Side chains at the interface of a nanobody and 2-phospho-L-lactate guanylyltransferase

An aspartate in a short loop between two strands is the most distinctive residue of this site on the target, 2-phospho-L-lactate guanylyltransferase. Another aspartate and a glycine flank it, with a tyrosine and a leucine on the strands nearby. All the complexes here are modelled, and the binding outcomes are predicted from them rather than measured.

Target sequence: MQATAYTYDSETRSGSVLLDDGTPVPFEAPAFDAGGLRLLRPGQRVRIEVDGDGASRRITLVTLQTF

Starting nanobody: EVQLVESGGGLVKPGGSLRLSCAASGRTSDIPGMAWFRQAPGKEREFVSAIFIFGSTKYADSVKGRFTISRDNAKNSLYLQMNSLRAEDTAVYYCAAQTEPSSVYREENYDYWGQGTLVTVSS

This is the structural model for those sequences.
């Protein structure tokens, strides 16, 4: 699914994205590292993969929208 | 603190157009999203449209293609251009603002509200 980068901390390699409805969802370093990106800029479109649903939803991958 | 004041409501015939304005004042630099909601007599207030972080927009299905939301950062103003108006669009229209990013569809995610402006579409 697609999302928009909202926050990113380069020291922790963690941050958050906004879903298309504006909902913020956090991601941790493993998900960021799996995507192969060096950094993430606010407003950047990304592709995400998630496990679970609703409140249990966790981001497992953050990567480029296009390959 | 943010104050919101709506204007531009009025009486219009079906098929007509109106442009609503919402003037924001106070600490407007920290507002990630703004929206229009409406409440028809005897009904619950419902989502109409939102514009939020990075310029993204959303519309209720009932207004898609007819309404356009926009924001003028220089004037700290939110607009709703309403075209092809129908009787079911008759309602009090409210401007709302979030203080933190959240789903734009839910009224409980908005911390500041205007007093509303009445739109009447008479057939």
């Amino acid at each position: 699914m697609q999302a928009t980068a909202y926050t990113y901390d380069s020291e922790t390699r963690s941050g958050s994205v906004l879903l298309d409805d504006g909902t913020p969802v956090p991601f941790e370093a493993p998900a960021f590292d799996a995507g192969g990106l060096r950094l993430l800029r606010p407003g950047q479109r990304v592709r995400i993969e998630v496990d679970g649903d609703g409140a249990s939803r966790r981001i497992t991958l953050v990567t480029l929208q296009t390959f | 603190e943010v104050q919101l004041v709506e204007s531009g409501g009025g009486l219009v015939k079906p098929g007509g157009s109106l442009r609503l304005s919402c003037a924001a004042s106070g600490r407007t630099s920290d507002i990630p999203g703004m929206a229009w909601f409406r409440q028809a007599p005897g009904k619950e207030r419902e989502f109409v449209s939102a514009i939020f972080i990075f310029g993204s927009t959303k519309y209720a299905d009932s207004v898609k293609g007819r309404f356009t939301i926009s924001r003028d950062n220089a004037k700290n103003s939110l607009y709703l251009q309403m075209n092809s108006l129908r009787a079911e669009d008759t309602a009090v229209y409210y401007c709302a603002a979030q203080t933190e990013p959240s789903s734009v569809y839910r009224e409980e995610n908005y911390d500041y509200w205007g007093q509303g402006t009445l739109v009447t579409v008479s057939s």

Numbering is sequential along each chain and follows no antibody scheme. At the start, the binder's CDR3 meets the central aspartate, target Asp21, while CDR2 reaches from that loop across to target Tyr6. Each round makes one mutation in the template, meaning the best design so far.

Round 1. S102G in CDR3: good idea or bad idea for binding?

Prediction: Bad idea; computed binding drops, and Ser102 stays. The serine only grazes the target from Asp21 to Pro24, yet with glycine the binder has no reliable placement. Such light contacts explain little, though glycine may make CDR3 too flexible.

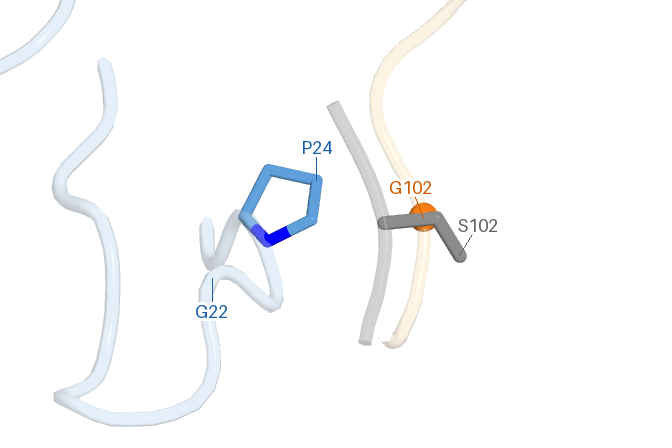
S102G is laid onto the template's pose near target Gly22 and Pro24, with the old side chain gray, the new one orange and target residues blue. These views use one predicted model apiece and draw its polar contacts as dashes; only those that persist from model to model count as bonds in the text.

Round 2. Were the binder to carry P32K in CDR1, how would it fare against the template?

Prediction: Likely better, and this variant becomes the template. Pro32 has no consistent contact with the target, and lysine just brushes target Tyr6. That seems too little to explain the gain, which may instead come from freeing the CDR1 backbone of proline's constraint.

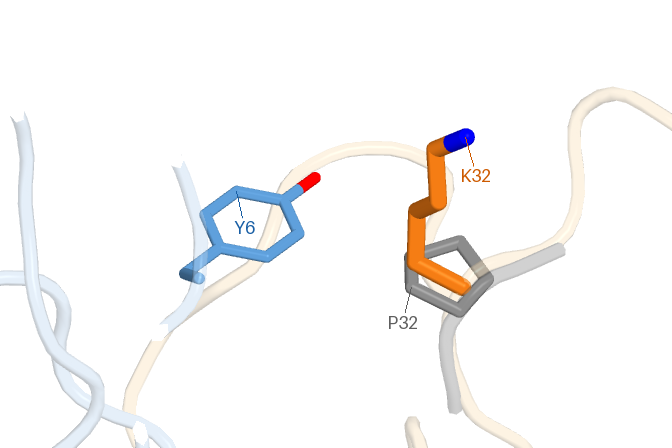
P32K is shown beside target Tyr6.

Round 3. Does V104N in CDR3 favour or disfavour binding?

Prediction: It strongly disfavours modelled binding, so Val104 remains. Valine lies against target Asp21, and their backbones share a hydrogen bond. With asparagine, no convincing complex emerges. A compact, branched side chain may help hold the backbone in position for that bond.

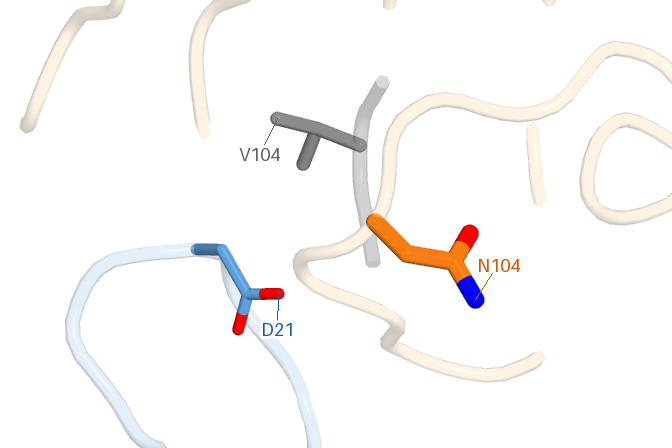
V104N is overlaid on the template's pose at target Asp21.

Round 4. Is K58F in CDR2 a good idea or a bad one?

Prediction: A bad one; expected binding falls sharply, and the template keeps Lys58. Lysine rests against target Asp20, whereas the phenylalanine variant cannot be placed with confidence. A flexible, positive side chain probably suits this acidic loop better than a hydrophobic ring does.

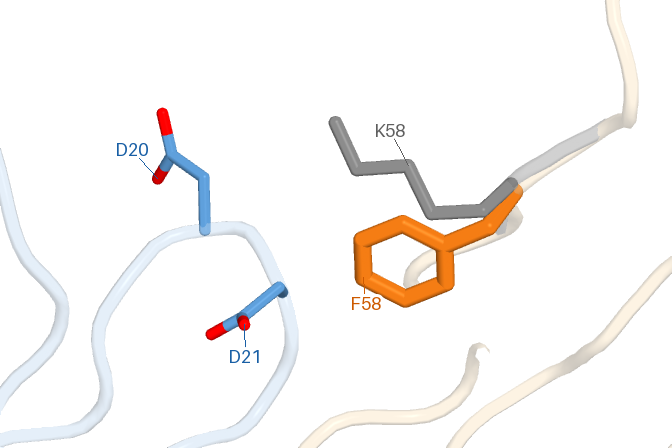
K58F is laid onto the template's pose near target Asp20 and Asp21.

Round 5. How would a binder with I53F in CDR2 compare with the template?

Prediction: Likely far worse, so Ile53 is retained. Isoleucine sits on target Tyr6 and Leu18, and the swap leaves the binding position uncertain. Both side chains are hydrophobic, which suggests that the ring's size or shape is the difficulty.

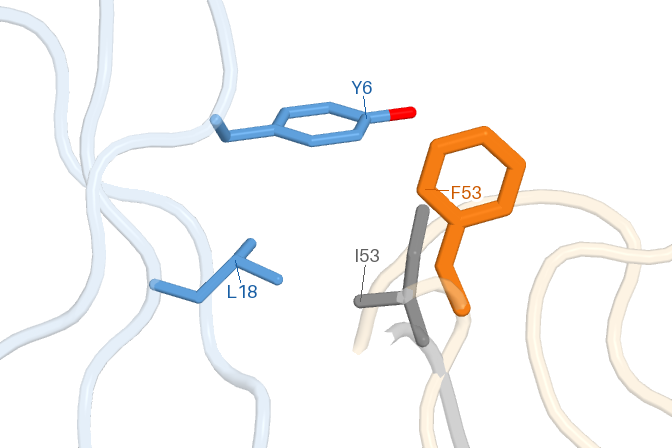
I53F is shown with target Tyr6 and Leu18.

Round 6. Does P101L in CDR3 help or hinder binding?

Prediction: It hinders binding in the model, and Pro101 stays. In the template, proline contacts target Tyr6 and Pro24. Leucine keeps both and adds target Leu18, but binder Ser102 loses its backbone hydrogen bond with target Gly22. Proline may set a loop shape that is worth more than the extra contact.

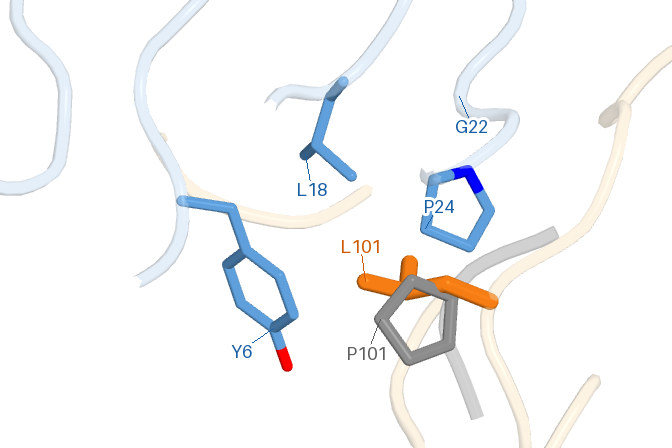
P101L is shown among target Tyr6, Leu18, Gly22 and Pro24.

Round 7. Y105L in CDR3: a good move or a bad move?

Prediction: A bad move; computed affinity drops steeply, and Tyr105 is kept. The tyrosine leans on target Asp21, while the leucine variant finds no dependable fit. Leucine may lack the broad ring or polar tip that suits the edge of this loop.

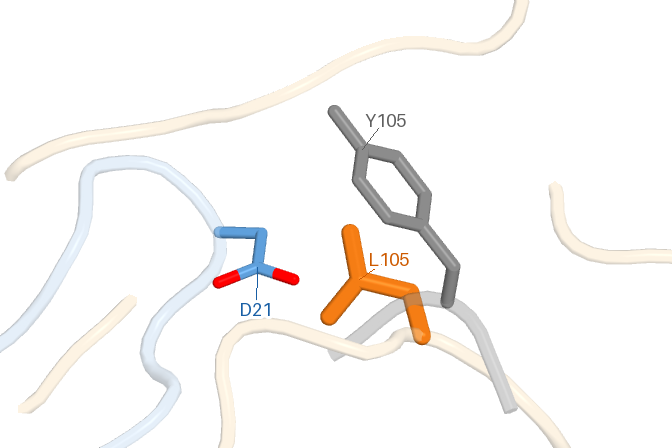
Y105L is overlaid on the template's pose beside target Asp21.

Round 8. Were CDR3 to carry S103N, how would the binder fare?

Prediction: Likely better than the template, and Asn103 is carried forward. Serine hydrogen-bonds to target Asp21; asparagine does so too and also nestles against it. This closer fit appears to outweigh two lost contacts, binder Lys58 with target Asp20 and binder Pro101 with target Pro24.

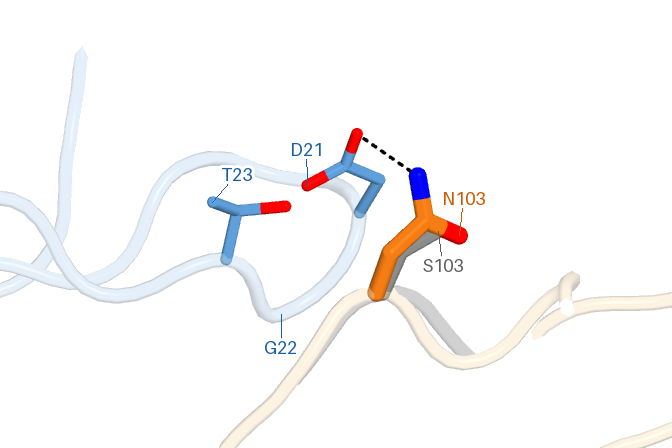
S103N is shown with target Asp21, Gly22 and Thr23.

Round 9. Is binding favoured or disfavoured by Y105D in CDR3?

Prediction: It is expected to be heavily disfavoured, and the template stands. Tyrosine's contact with target Asp21 gives way to a complex too uncertain to read. Repulsion between aspartates may contribute, but neutral leucine also fares badly, so losing the tyrosine is the likelier common cause.

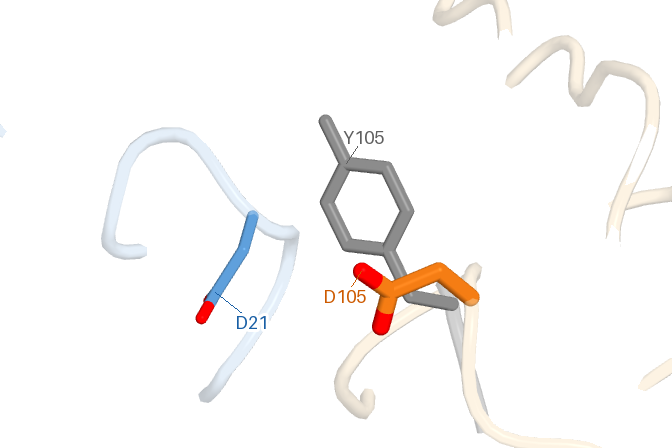
Y105D is laid onto the template's pose at target Asp21.

Round 10. N103Y in CDR3: good idea or bad idea?

Prediction: Bad idea; modelled binding is much weaker, so Asn103 remains. Asparagine both touches and hydrogen-bonds to target Asp21, but tyrosine leaves the binder without a credible placement. The ring is probably too large for the space beside the target loop.

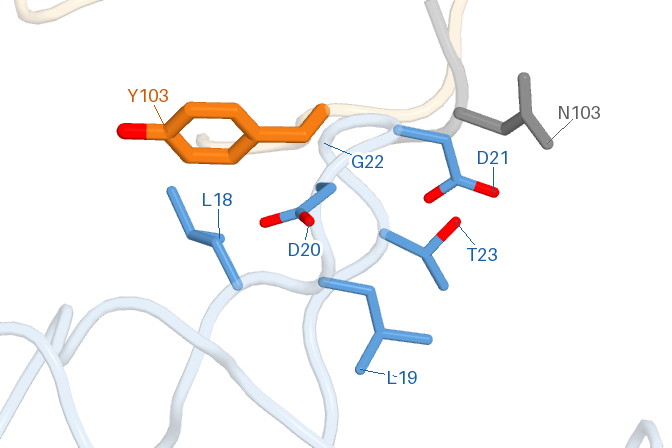
N103Y is overlaid on the template's pose along target Leu18 through Thr23.

Round 11. With Asn103 now present, how would P101L in CDR3 fare against the template?

Prediction: Likely far worse, and Pro101 again stays. Proline here rests on target Tyr6, and this time the leucine variant has no well-defined binding position. The penalty is larger than with Ser103, perhaps because a loop bearing asparagine is less tolerant of reshaping.

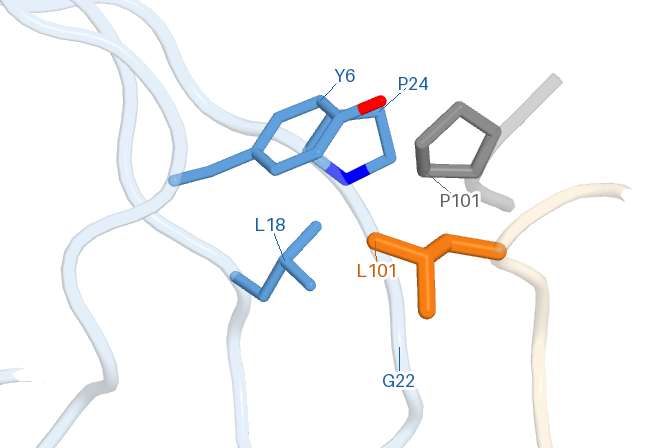
P101L is shown near target Tyr6, Leu18, Gly22 and Pro24.

Round 12. Does G33H in CDR1 favour or disfavour binding?

Prediction: It favours computed binding, and His33 joins the template. Glycine makes no lasting contact, whereas histidine lies against target Gly22 and hydrogen-bonds to its backbone. Having no side chain, Gly22 plausibly leaves that backbone easy to reach.

The neighbouring contacts also shift. Binder Phe54 and Pro101 gain target Leu18, and binder Phe52 gains target Asp20. Binder Ile53 leaves target Tyr6 and Leu18, and binder Ser102 loses its backbone bond with target Gly22. The benefit may reflect this rearrangement as well as the new bond.

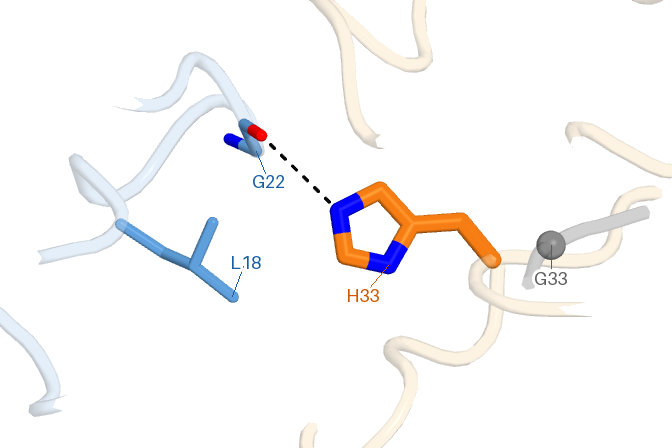
G33H is shown with target Leu18 and Gly22.

Round 13. Is N103H in CDR3 good or bad for binding?

Prediction: Bad; expected affinity falls a long way, and Asn103 is retained. Like asparagine, histidine touches target Asp21 and hydrogen-bonds to it, but binder Tyr105 loses its contact with that aspartate. Together with N103Y, this suggests that a ring here crowds the CDR3 residues around Asp21.

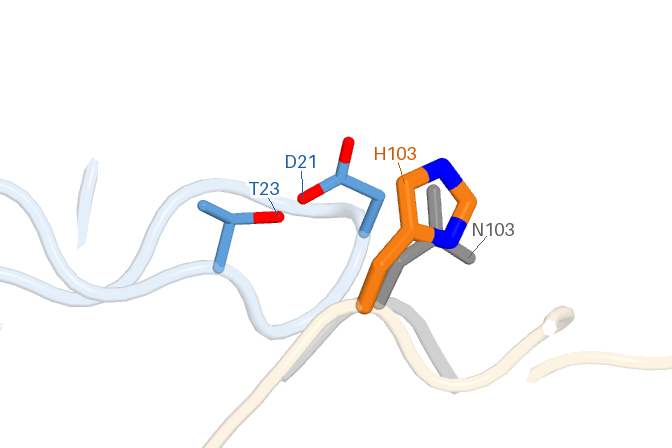
N103H is shown beside target Asp21 and Thr23.

Round 14. If the binder carried K58L in CDR2, how would it compare with the template?

Prediction: Likely far worse, so Lys58 stays. Lysine's contact with target Asp20 comes and goes between models and is present in this template. With leucine the binder docks differently, and the new residue meets target Asp33. Two hydrophobic replacements faring badly suggests that lysine's charge helps orient the binder.

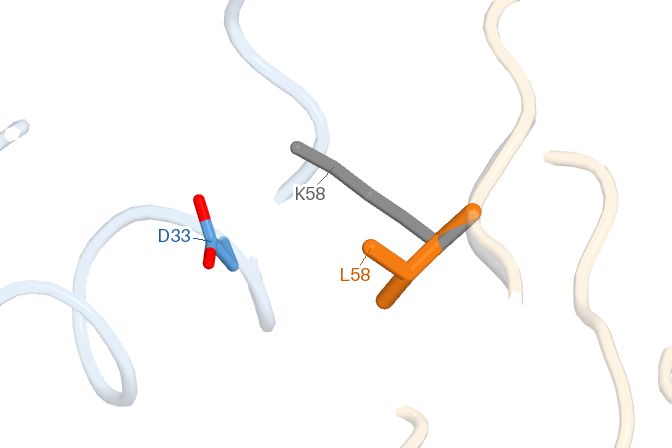
K58L is shown near target Asp33, with the old binder laid onto the new pose.

Round 15. Does F52L in CDR2 work for or against binding?

Prediction: It works for binding in the model, and Leu52 enters the template. Phenylalanine spans target Asp20, Asp21 and Gly22, while leucine touches only Gly22. Binder Val104 regains the close contact with target Asp21 seen in earlier designs. The smaller side chain may give CDR3 room to settle on the loop.

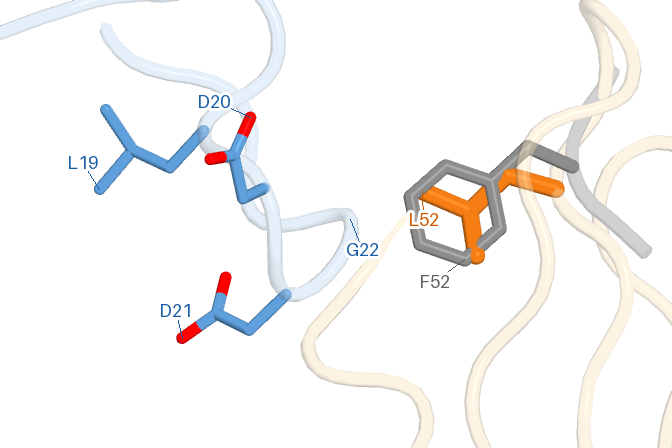
F52L is shown with target Leu19, Asp20, Asp21 and Gly22.

Round 16. V104Y in CDR3: good idea or bad idea for binding?

Prediction: Bad idea; computed binding drops greatly, and Val104 is kept. Tyrosine preserves valine's packing and backbone bond with target Asp21, and binder Lys58 gains a hydrogen bond to the backbone of target Asp20. However, binder Leu52 leaves target Gly22, and binder Asn103 and Tyr105 no longer press against Asp21. The bulky ring seems to displace its neighbours.

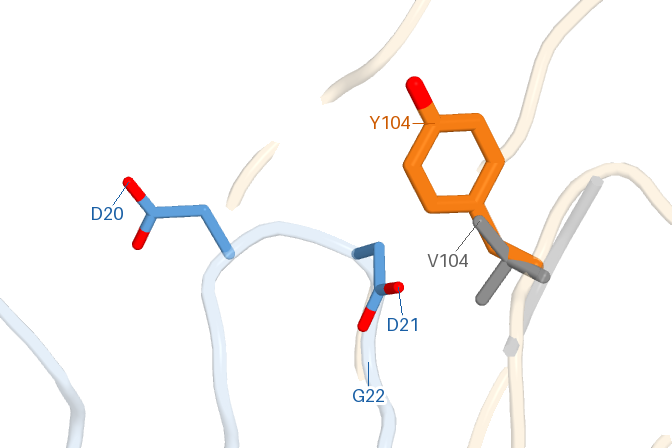
V104Y is shown with target Asp20, Asp21 and Gly22.

The best design overall carries P32K/G33H/F52L/S103N. It is predicted to bind far better than the start, and its interface is modelled with confidence.

Final sequence: EVQLVESGGGLVKPGGSLRLSCAASGRTSDIKHMAWFRQAPGKEREFVSAILIFGSTKYADSVKGRFTISRDNAKNSLYLQMNSLRAEDTAVYYCAAQTEPSNVYREENYDYWGQGTLVTVSS

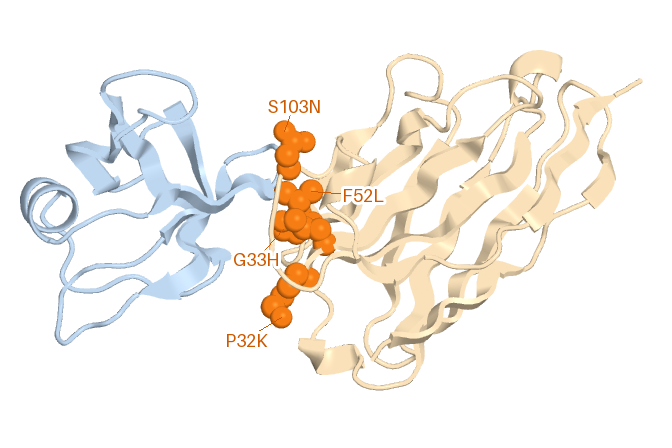
The whole final complex is shown with the target pale blue, the binder pale orange and the side chains that differ from the start as orange spheres.

The predictions favour a binder that fits closely around target Asp21 and Gly22. At Asp21, they prefer a small hydrogen-bonding side chain at binder position 103, with asparagine the best tried, followed by compact Val104 with its backbone bond and aromatic Tyr105. At Gly22, they prefer binder His33 as a partner for the backbone and leucine over phenylalanine at 52.

On the adjoining surface, binder Pro101 and Phe54 cover target Tyr6 and Leu18. Phe54 also reaches target Thr4, Pro42 and Gly43, although no round tests an alternative to it. The models also favour binder Lys32, Ile53, Lys58 and Ser102 over the residues compared with them, though none is a main contact in the final complex.

The changes to avoid, by these predictions, are aromatic rings at binder positions 53, 103 and 104, asparagine at 104, hydrophobic residues at 58, leucine at 101, glycine at 102, and leucine or aspartate at 105. A side chain that keeps or adds contacts of its own can still lower predicted affinity when its neighbours lose theirs.